Tuning a helical minibinder against a bacterial HEAT repeat protein

An exposed phenylalanine lay on a helix at the binding site of the target, a bacterial HEAT repeat-containing protein, amid a surface of tyrosines and arginines. A 68-residue minibinder was mutated against this site, with each step made on the best design so far, called the template. All structures here were computed, so every effect on binding is a prediction and not a measurement.

Target sequence: METAAIHEHVLRFQSPSSLEHEDVWQKLKPLGALVVPHFLEAYPKFRQARARVSLLFYATGFARISEEAFQLGVLGCKDRASLVRYRACGLLAYSLRPDALPTLHDLLTHTDKKTVEDAVAAMDAIRSGNYHYFIDRSHSGKTFWEVNRGDIPR

Starting binder: NKEEIIKELDKIIKILEEMSKTVSEAEKKALKAMGKLSDELYFAFLEAQYRLEMAIFDVLDIKEEVEK

Modelled complex:
């Protein structure tokens, strides 16, 4: 698929149709991480939160192998829409990158309590090396699955 | 009437939001029961939440149309 065609498909995420968003992804998915620079370029142009949510959602799987996906997560943490900030925190948590911590730390003073909770969970996931802690927010330093004796051969 | 329809749409949105939270709790329970999740299963849960979020946007669009 040519670069111009990739860009044209990415712009379709601006559609109000959730079925359109899925169709777009089915066409872009085979390209893997090659789509992510186009997502990053499109993000500041997308006025609708729904469109920006889709960019972050589909980029999340590339957060460990694409610098552009990581940067999209950093941008999304500053988004005006709480759902976009949630997806951005999830992307950064999945990245497991410690250099996301300053961005997440800045969210700790956000007026939206859910955004603060999302940032705390993402920071815990990154510091623990376990992206599941973004969802399992009851985590402590002595989690049963960080210290699973069954995983140690005898 | 229009106001009753809007009230039912607001109820649907609230239910979808609670379902998204329930998906997160189900993932947490699965993680505790299984010890860890594969990336495939993690992304399946993430996708379930994403689709609930898209459904919320769809209902909000319906609500805007009714409000006209």
């Amino acid at each position: 698929m040519e670069t111009a065609a990739i860009h044209e498909h990415v712009l379709r995420f601006q559609s109000p149709s959730s079925l359109e968003h899925e169709d777009v992804w089915q066409k872009l998915k085979p390209l893997g991480a090659l789509v992510v620079p186009h997502f990053l370029e499109a993000y500041p142009k997308f006025r609708q939160a729904r469109a920006r949510v889709s960019l972050l959602f589909y980029a999340t799987g590339f957060a460990r192998i694409s610098e552009e996906a990581f940067q999209l997560g950093v941008l999304g943490c500053k988004d005006r829409a709480s759902l976009v900030r949630y997806r951005a925190c999830g992307l950064l948590a999945y990245s497991l990158r410690p250099d996301a911590l300053p961005t997440l730390h800045d969210l700790l003073t956000h007026t939206d309590k859910k955004t603060v909770e999302d940032a705390v969970a993402a920071m815990d996931a990154i510091r623990s090396g376990n992206y599941h802690y973004f969802i399992d927010r009851s985590h402590s330093g002595k989690t049963f699955w960080e210290v699973n004796r069954g995983d140690i051969p005898r | 009437n229009k106001e009753e329809i809007i009230k039912e749409l607001d109820k649907i949105i609230k239910i979808l939001e609670e379902m998204s939270k329930t998906v997160s709790e189900a993932e947490k329970k699965a993680l505790k029961a299984m010890g860890k999740l594969s990336d495939e299963l993690y992304f399946a849960f993430l996708e379930a939440q994403y689709r609930l979020e898209m459904a919320i946007f769809d209902v909000l669009d319906i609500k805007e149309e009714v409000e006209k």

The binder's second helix supplied most of the starting interface. Its Leu46, Glu47 and Tyr50 surrounded that phenylalanine, target Phe57, while its own Phe57, Asp58 and Asp61 met target Arg50. The first helix and the connecting loop rested against target His132, Ile135 and Asp136.

The first step put arginine in place of binder Gln49, and predicted binding was essentially unchanged. The glutamine had only grazed target Arg87. The arginine reached target Ile135, but binder Leu46 and Tyr50 lost some packing, which may have offset the gain. The template kept its glutamine.

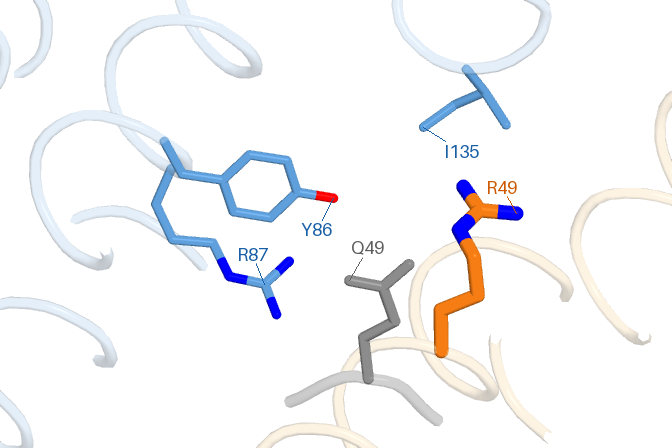
Arginine (orange) in place of binder Gln49 (gray), with target Tyr86, Arg87 and Ile135 in blue. Dashes in these pictures mark polar contacts in a single prediction; the text goes by what most predictions agree on, which may be fewer bonds.

Leucine in place of Asp39, histidine in place of Arg51 and alanine in place of Asp58 together gave a binder predicted to bind far more weakly. Asp39 had hydrogen-bonded to target Tyr94 and Tyr131, while Arg51 and Asp58 had formed salt bridges with target Glu22 and Arg50, respectively. The variant could not be placed reliably on the target. Losing those polar links was a plausible cause, though no single mutation could be blamed.

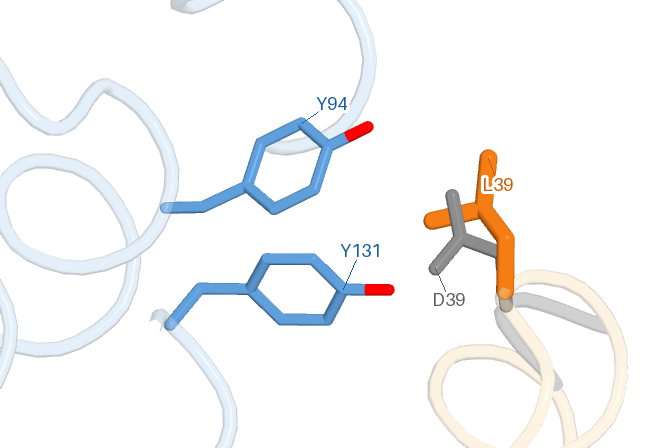
Leucine in place of binder Asp39, with target Tyr94 and Tyr131.

With glutamate in place of Leu46, the binder was predicted to bind more tightly. The leucine had lain against target Phe57 and Thr60, whereas the glutamate formed a salt bridge with target Arg87. Pairing with that positive charge was apparently worth more than the hydrophobic contact it replaced. This design became the template.

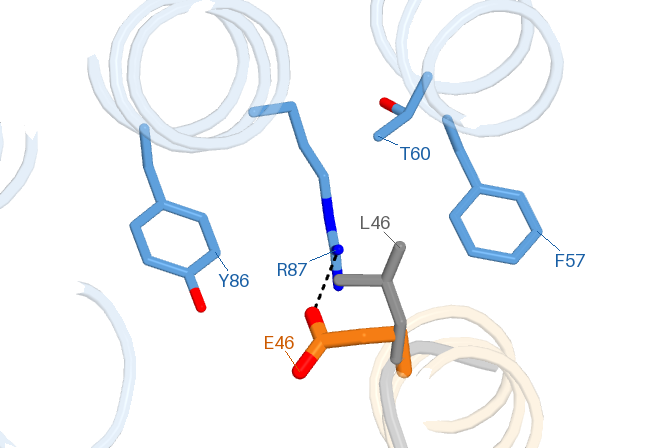
Glutamate in place of binder Leu46, with target Phe57, Thr60, Tyr86 and Arg87.

Tryptophan in place of the new Glu46 underperformed in silico. Its large ring spread across target Phe57, Thr60, Tyr86, Arg87, Gly90 and Phe134, but the salt bridge disappeared, and binder Asp39 and Tyr42 lost their packing against target Tyr94. Charge seemed to matter more here than coverage, and the glutamate stayed.

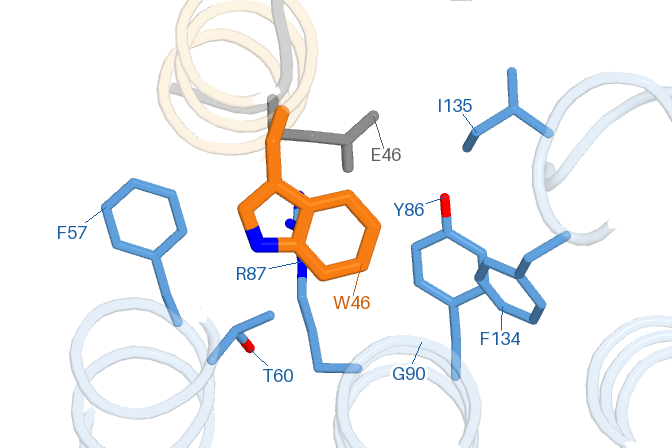
Tryptophan in place of binder Glu46, with target Phe57, Thr60, Tyr86, Arg87 and Phe134.

In the binder's loop, proline in place of Lys36 had a negative predicted effect. Either residue merely brushed target His132, but binder Tyr42 lost contact with target Tyr94 and Ile135. Proline restricts the backbone, so it may have altered how the loop presented the second helix.

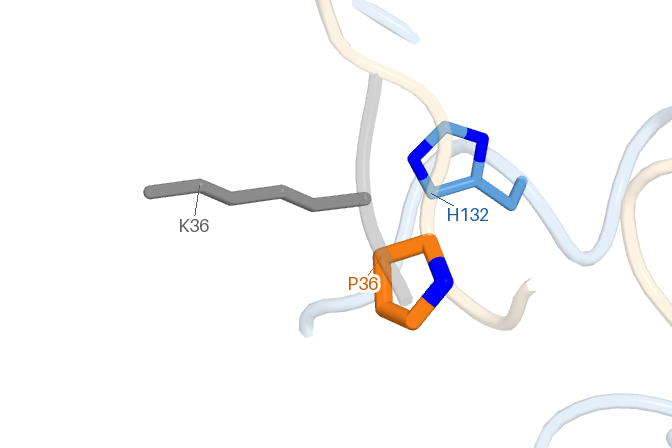
Proline in place of binder Lys36, with target His132.

Methionine in place of neighboring Leu37 was predicted to bind worse. The leucine's backbone hydrogen bonds to target Tyr131 and His132 gave way to simple packing against His132, and binder Tyr42 again drew away from target Tyr94 and Ile135. The branched leucine may have seated the loop better than flexible methionine could. Neither loop mutation was kept.

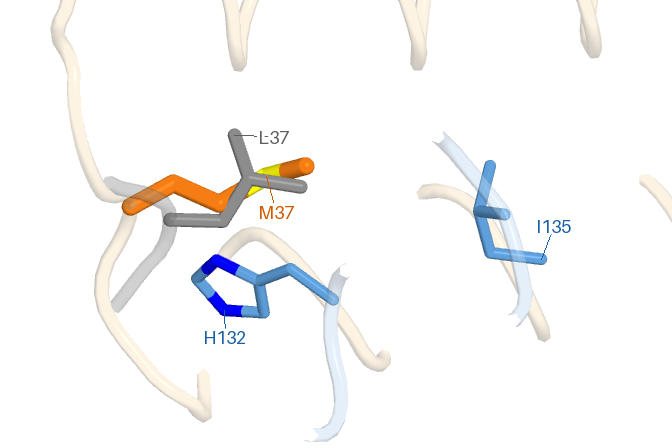
Methionine in place of binder Leu37, with target His132 and Ile135.

The next step combined glutamate in place of Asp39, lysine in place of Glu47 and arginine in place of Gln49, and this binder outperformed the template in silico. The longer acid at position 39 formed a salt bridge with target Arg64, keeping the hydrogen bond to target Tyr94 but not the one to Tyr131. Lys47 still leaned on target Phe57, and its reversed charge now paired with target Glu22. Arg49 touched target Ile135, though it sat near the like charge of target Arg87. The new salt bridges offered a likely explanation, but the step did not separate the contributions. All three mutations entered the template.

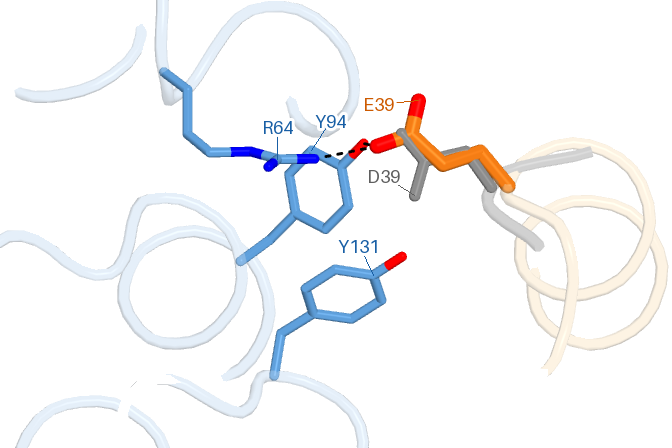
Glutamate in place of binder Asp39, with target Arg64, Tyr94 and Tyr131.

A binder with glutamine in place of Glu27, aspartate in place of Glu39 and aspartate in place of Glu53 was predicted to bind more weakly. Position 27 still touched target Ile135, and position 53 still paired with target Arg87. The clearest difference was at position 39, where the shorter acid regained target Tyr131 but gave up Arg64. That made it a suspect, although the other mutations could have contributed.

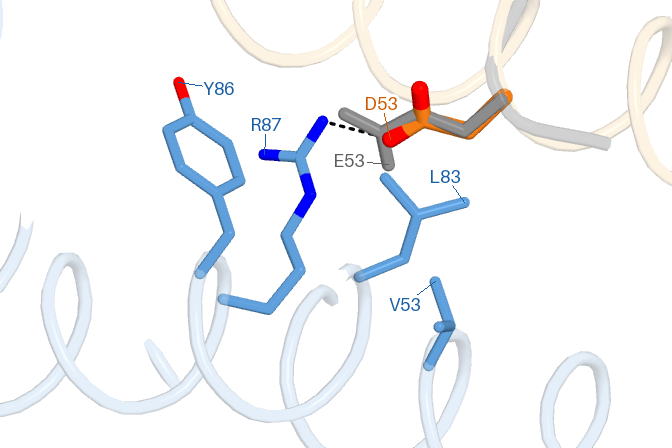
Aspartate in place of binder Glu53, with target Val53, Leu83, Tyr86 and Arg87.

On its own, aspartate in place of Glu53 performed about as well as the template in silico. Both acids lay against target Leu83 and bridged to target Arg87, so either length seemed adequate. This suggested that the preceding loss involved position 27, position 39 or both. The template retained Glu53.

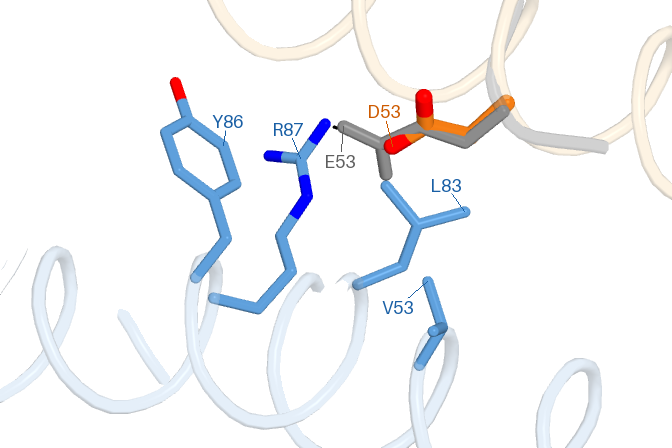
Aspartate in place of binder Glu53, shown among target Val53, Leu83, Tyr86 and Arg87.

For leucine in place of Phe43, leucine in place of Glu46 and glutamine in place of Arg49, the combined predicted effect was strongly negative. Position 43 kept target Gly61 and Tyr94 but lost Thr60. Position 46 traded its bonds to target Arg87 for contact with Ile135, which position 49 no longer reached. The whole binder shifted, and its Phe57 left target Ala49 and Val53. The damage could not be assigned to one mutation.

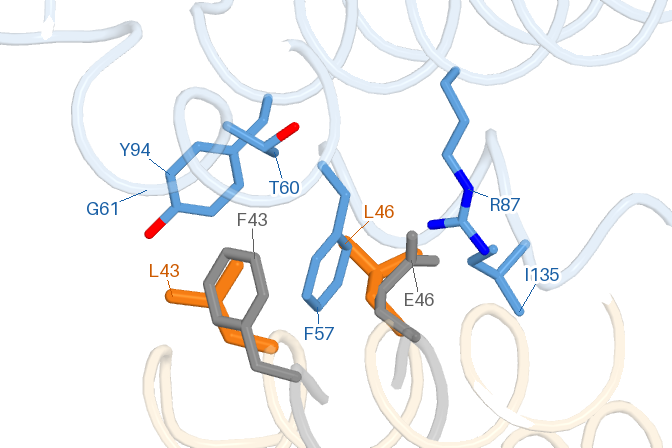
Leucines in place of binder Phe43 and Glu46, with target Phe57, Thr60, Gly61, Arg87, Tyr94 and Ile135.

Serine in place of the binder's own Phe57 was predicted to bind far worse. The ring, late in the second helix, had nestled among target Ala49, Arg50, Val53 and Leu83. Serine touched and hydrogen-bonded to Arg50 alone, and binder Met54 also lost target Val53. A small polar side chain apparently could not cover this largely hydrophobic patch.

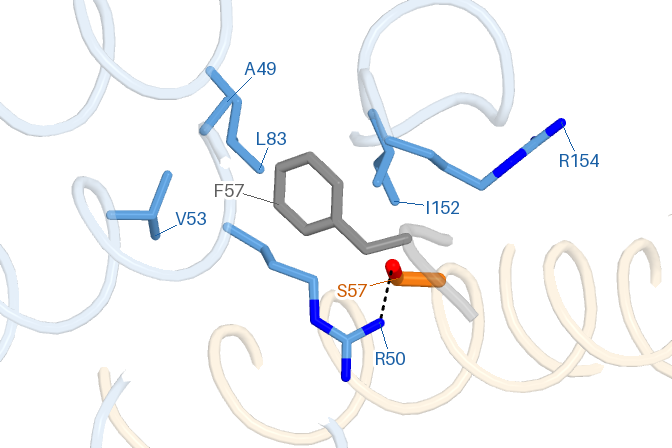
Serine in place of binder Phe57, with target Ala49, Arg50, Val53 and Leu83.

Tyrosine in place of binder Phe57 underperformed in silico, though less severely than serine. Its ring kept target Arg50 and Leu83 but lost Ala49, Val53 and the backbone hydrogen bond to Arg50. The added hydroxyl probably prevented it from settling as phenylalanine had.

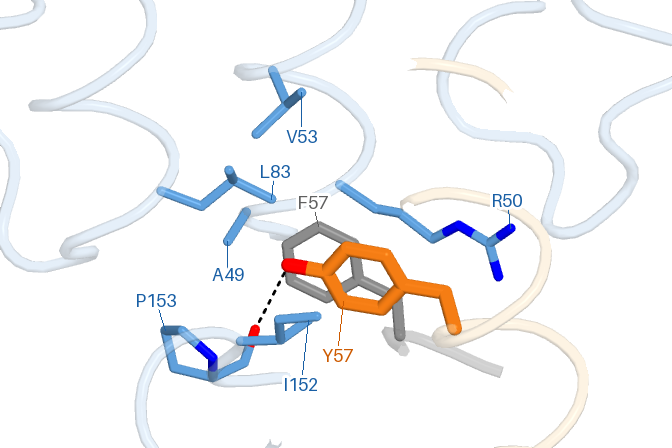
Tyrosine in place of binder Phe57, with target Ala49, Arg50, Val53 and Leu83.

On the binder's first helix, tryptophan in place of Glu27 had a large negative predicted effect. Both side chains rested on target Ile135, and the only new contact was a hydrogen bond from binder Arg49 to target Tyr86. The contacts did not explain this loss.

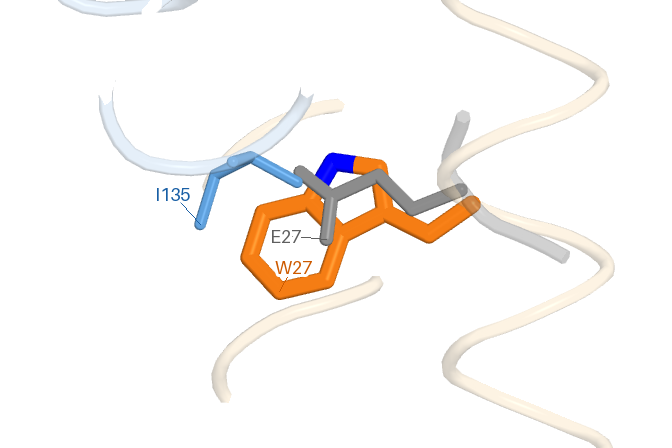
Tryptophan in place of binder Glu27, with target Ile135.

With histidine in place of Phe57, the binder was predicted to bind far more weakly. The smaller, more polar ring held on to target Leu83 but lost Ala49, Arg50 and Val53. Serine, tyrosine and histidine had all given up Ala49 and Val53, suggesting that the patch favored a wholly nonpolar ring. Phenylalanine remained in the template.

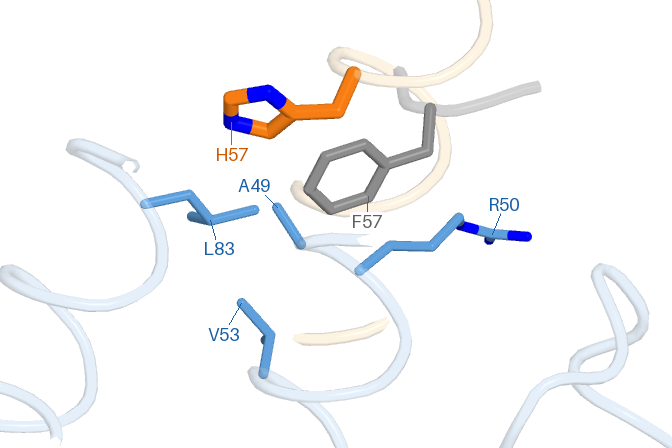
Histidine in place of binder Phe57, with target Ala49, Arg50, Val53 and Leu83.

Arginine in place of binder Tyr50 underperformed by a wide margin in silico. The tyrosine had fitted against target Val53, Ser54, Phe57 and Tyr58 while hydrogen-bonding to His21 and Ser54. The variant yielded no dependable model of the complex. Presumably a flexible, charged chain could not reproduce that pairing of aromatic packing and hydrogen bonding.

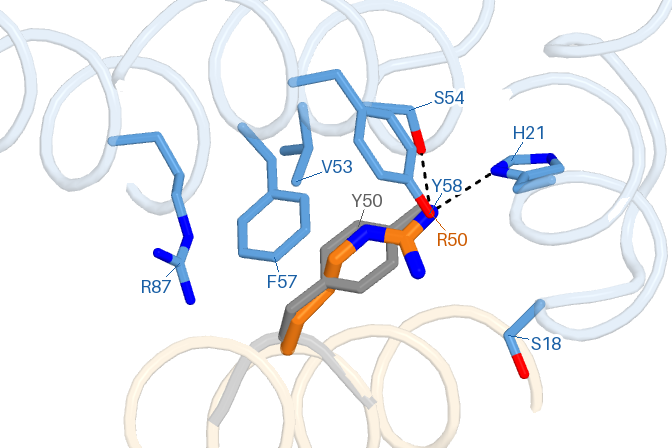
Arginine in place of binder Tyr50, with target His21, Val53, Ser54, Phe57 and Tyr58.

Proline in place of binder Glu46 was predicted to bind much worse. The salt bridge and backbone hydrogen bond to target Arg87 vanished, leaving only glancing contact with target Phe57 and Arg87. Farther along, binder Phe57 lost target Ala49 and Val53. Proline lacks the amide hydrogen that helices rely on, so it may also have distorted the second helix.

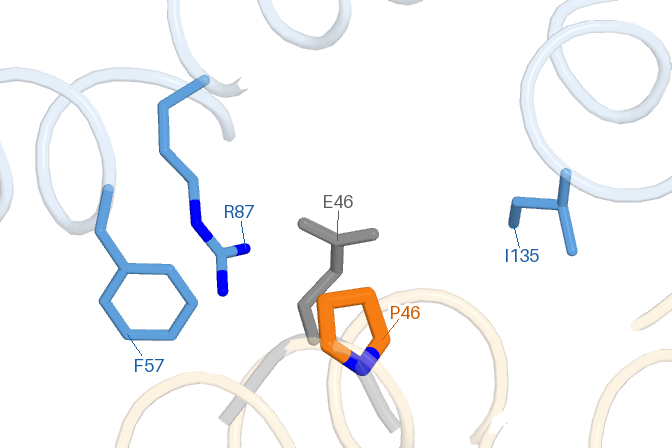
Proline in place of binder Glu46, with target Phe57, Arg87 and Ile135.

Lysine in place of binder Arg49 had a neutral predicted effect and was not adopted. It gave up target Ile135, but it hydrogen-bonded to target Tyr86 and no longer crowded the positive charge of Arg87. These changes may have balanced out, and as in the first step the position appeared tolerant.

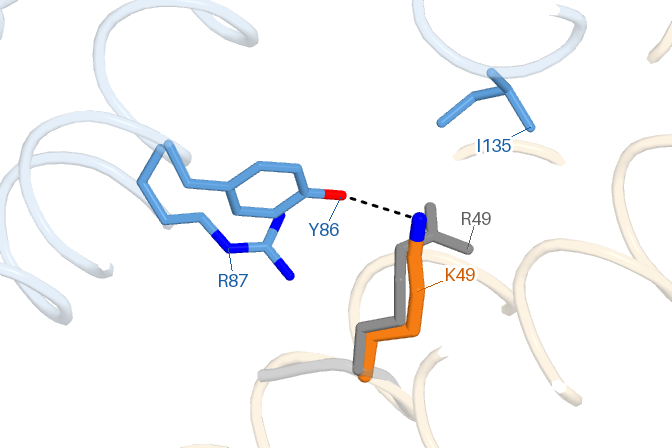
Lysine in place of binder Arg49, with target Tyr86, Arg87 and Ile135.

The best design overall came from the seventh step. It carried glutamate in place of both Asp39 and Leu46, lysine in place of Glu47 and arginine in place of Gln49. Its interface was modeled with confidence, and it was predicted to bind far better than the starting binder.

Final binder: NKEEIIKELDKIIKILEEMSKTVSEAEKKALKAMGKLSEELYFAFEKARYRLEMAIFDVLDIKEEVEK

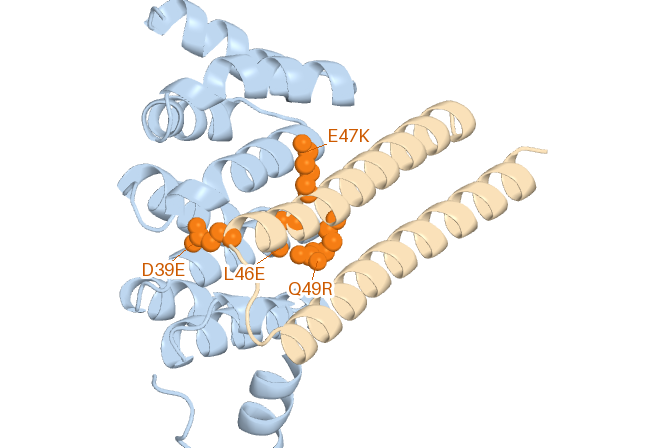
The final complex, with the target in pale blue, the binder in pale orange and the side chains that differ from the start as orange spheres.

The predictions favored a binder helix with aromatic anchors set among matched charges. The best-supported anchors were Tyr50, against target Ser54, Phe57 and Tyr58, and the binder's Phe57, on target Ala49, Val53 and Leu83. Position 46 did best as glutamate facing target Arg87. Support for Phe43, and for binder Glu39, Lys47 and Asp58 opposite target Arg64, Glu22 and Arg50, came only from contacts and combined mutations. Position 53 accepted either acid, and position 49 accepted several long polar side chains. The predictions disfavored more polar replacements for binder Phe57, arginine at 50, leucine at 46, tryptophan at 27 or 46, methionine at 37, and proline at 36 or 46.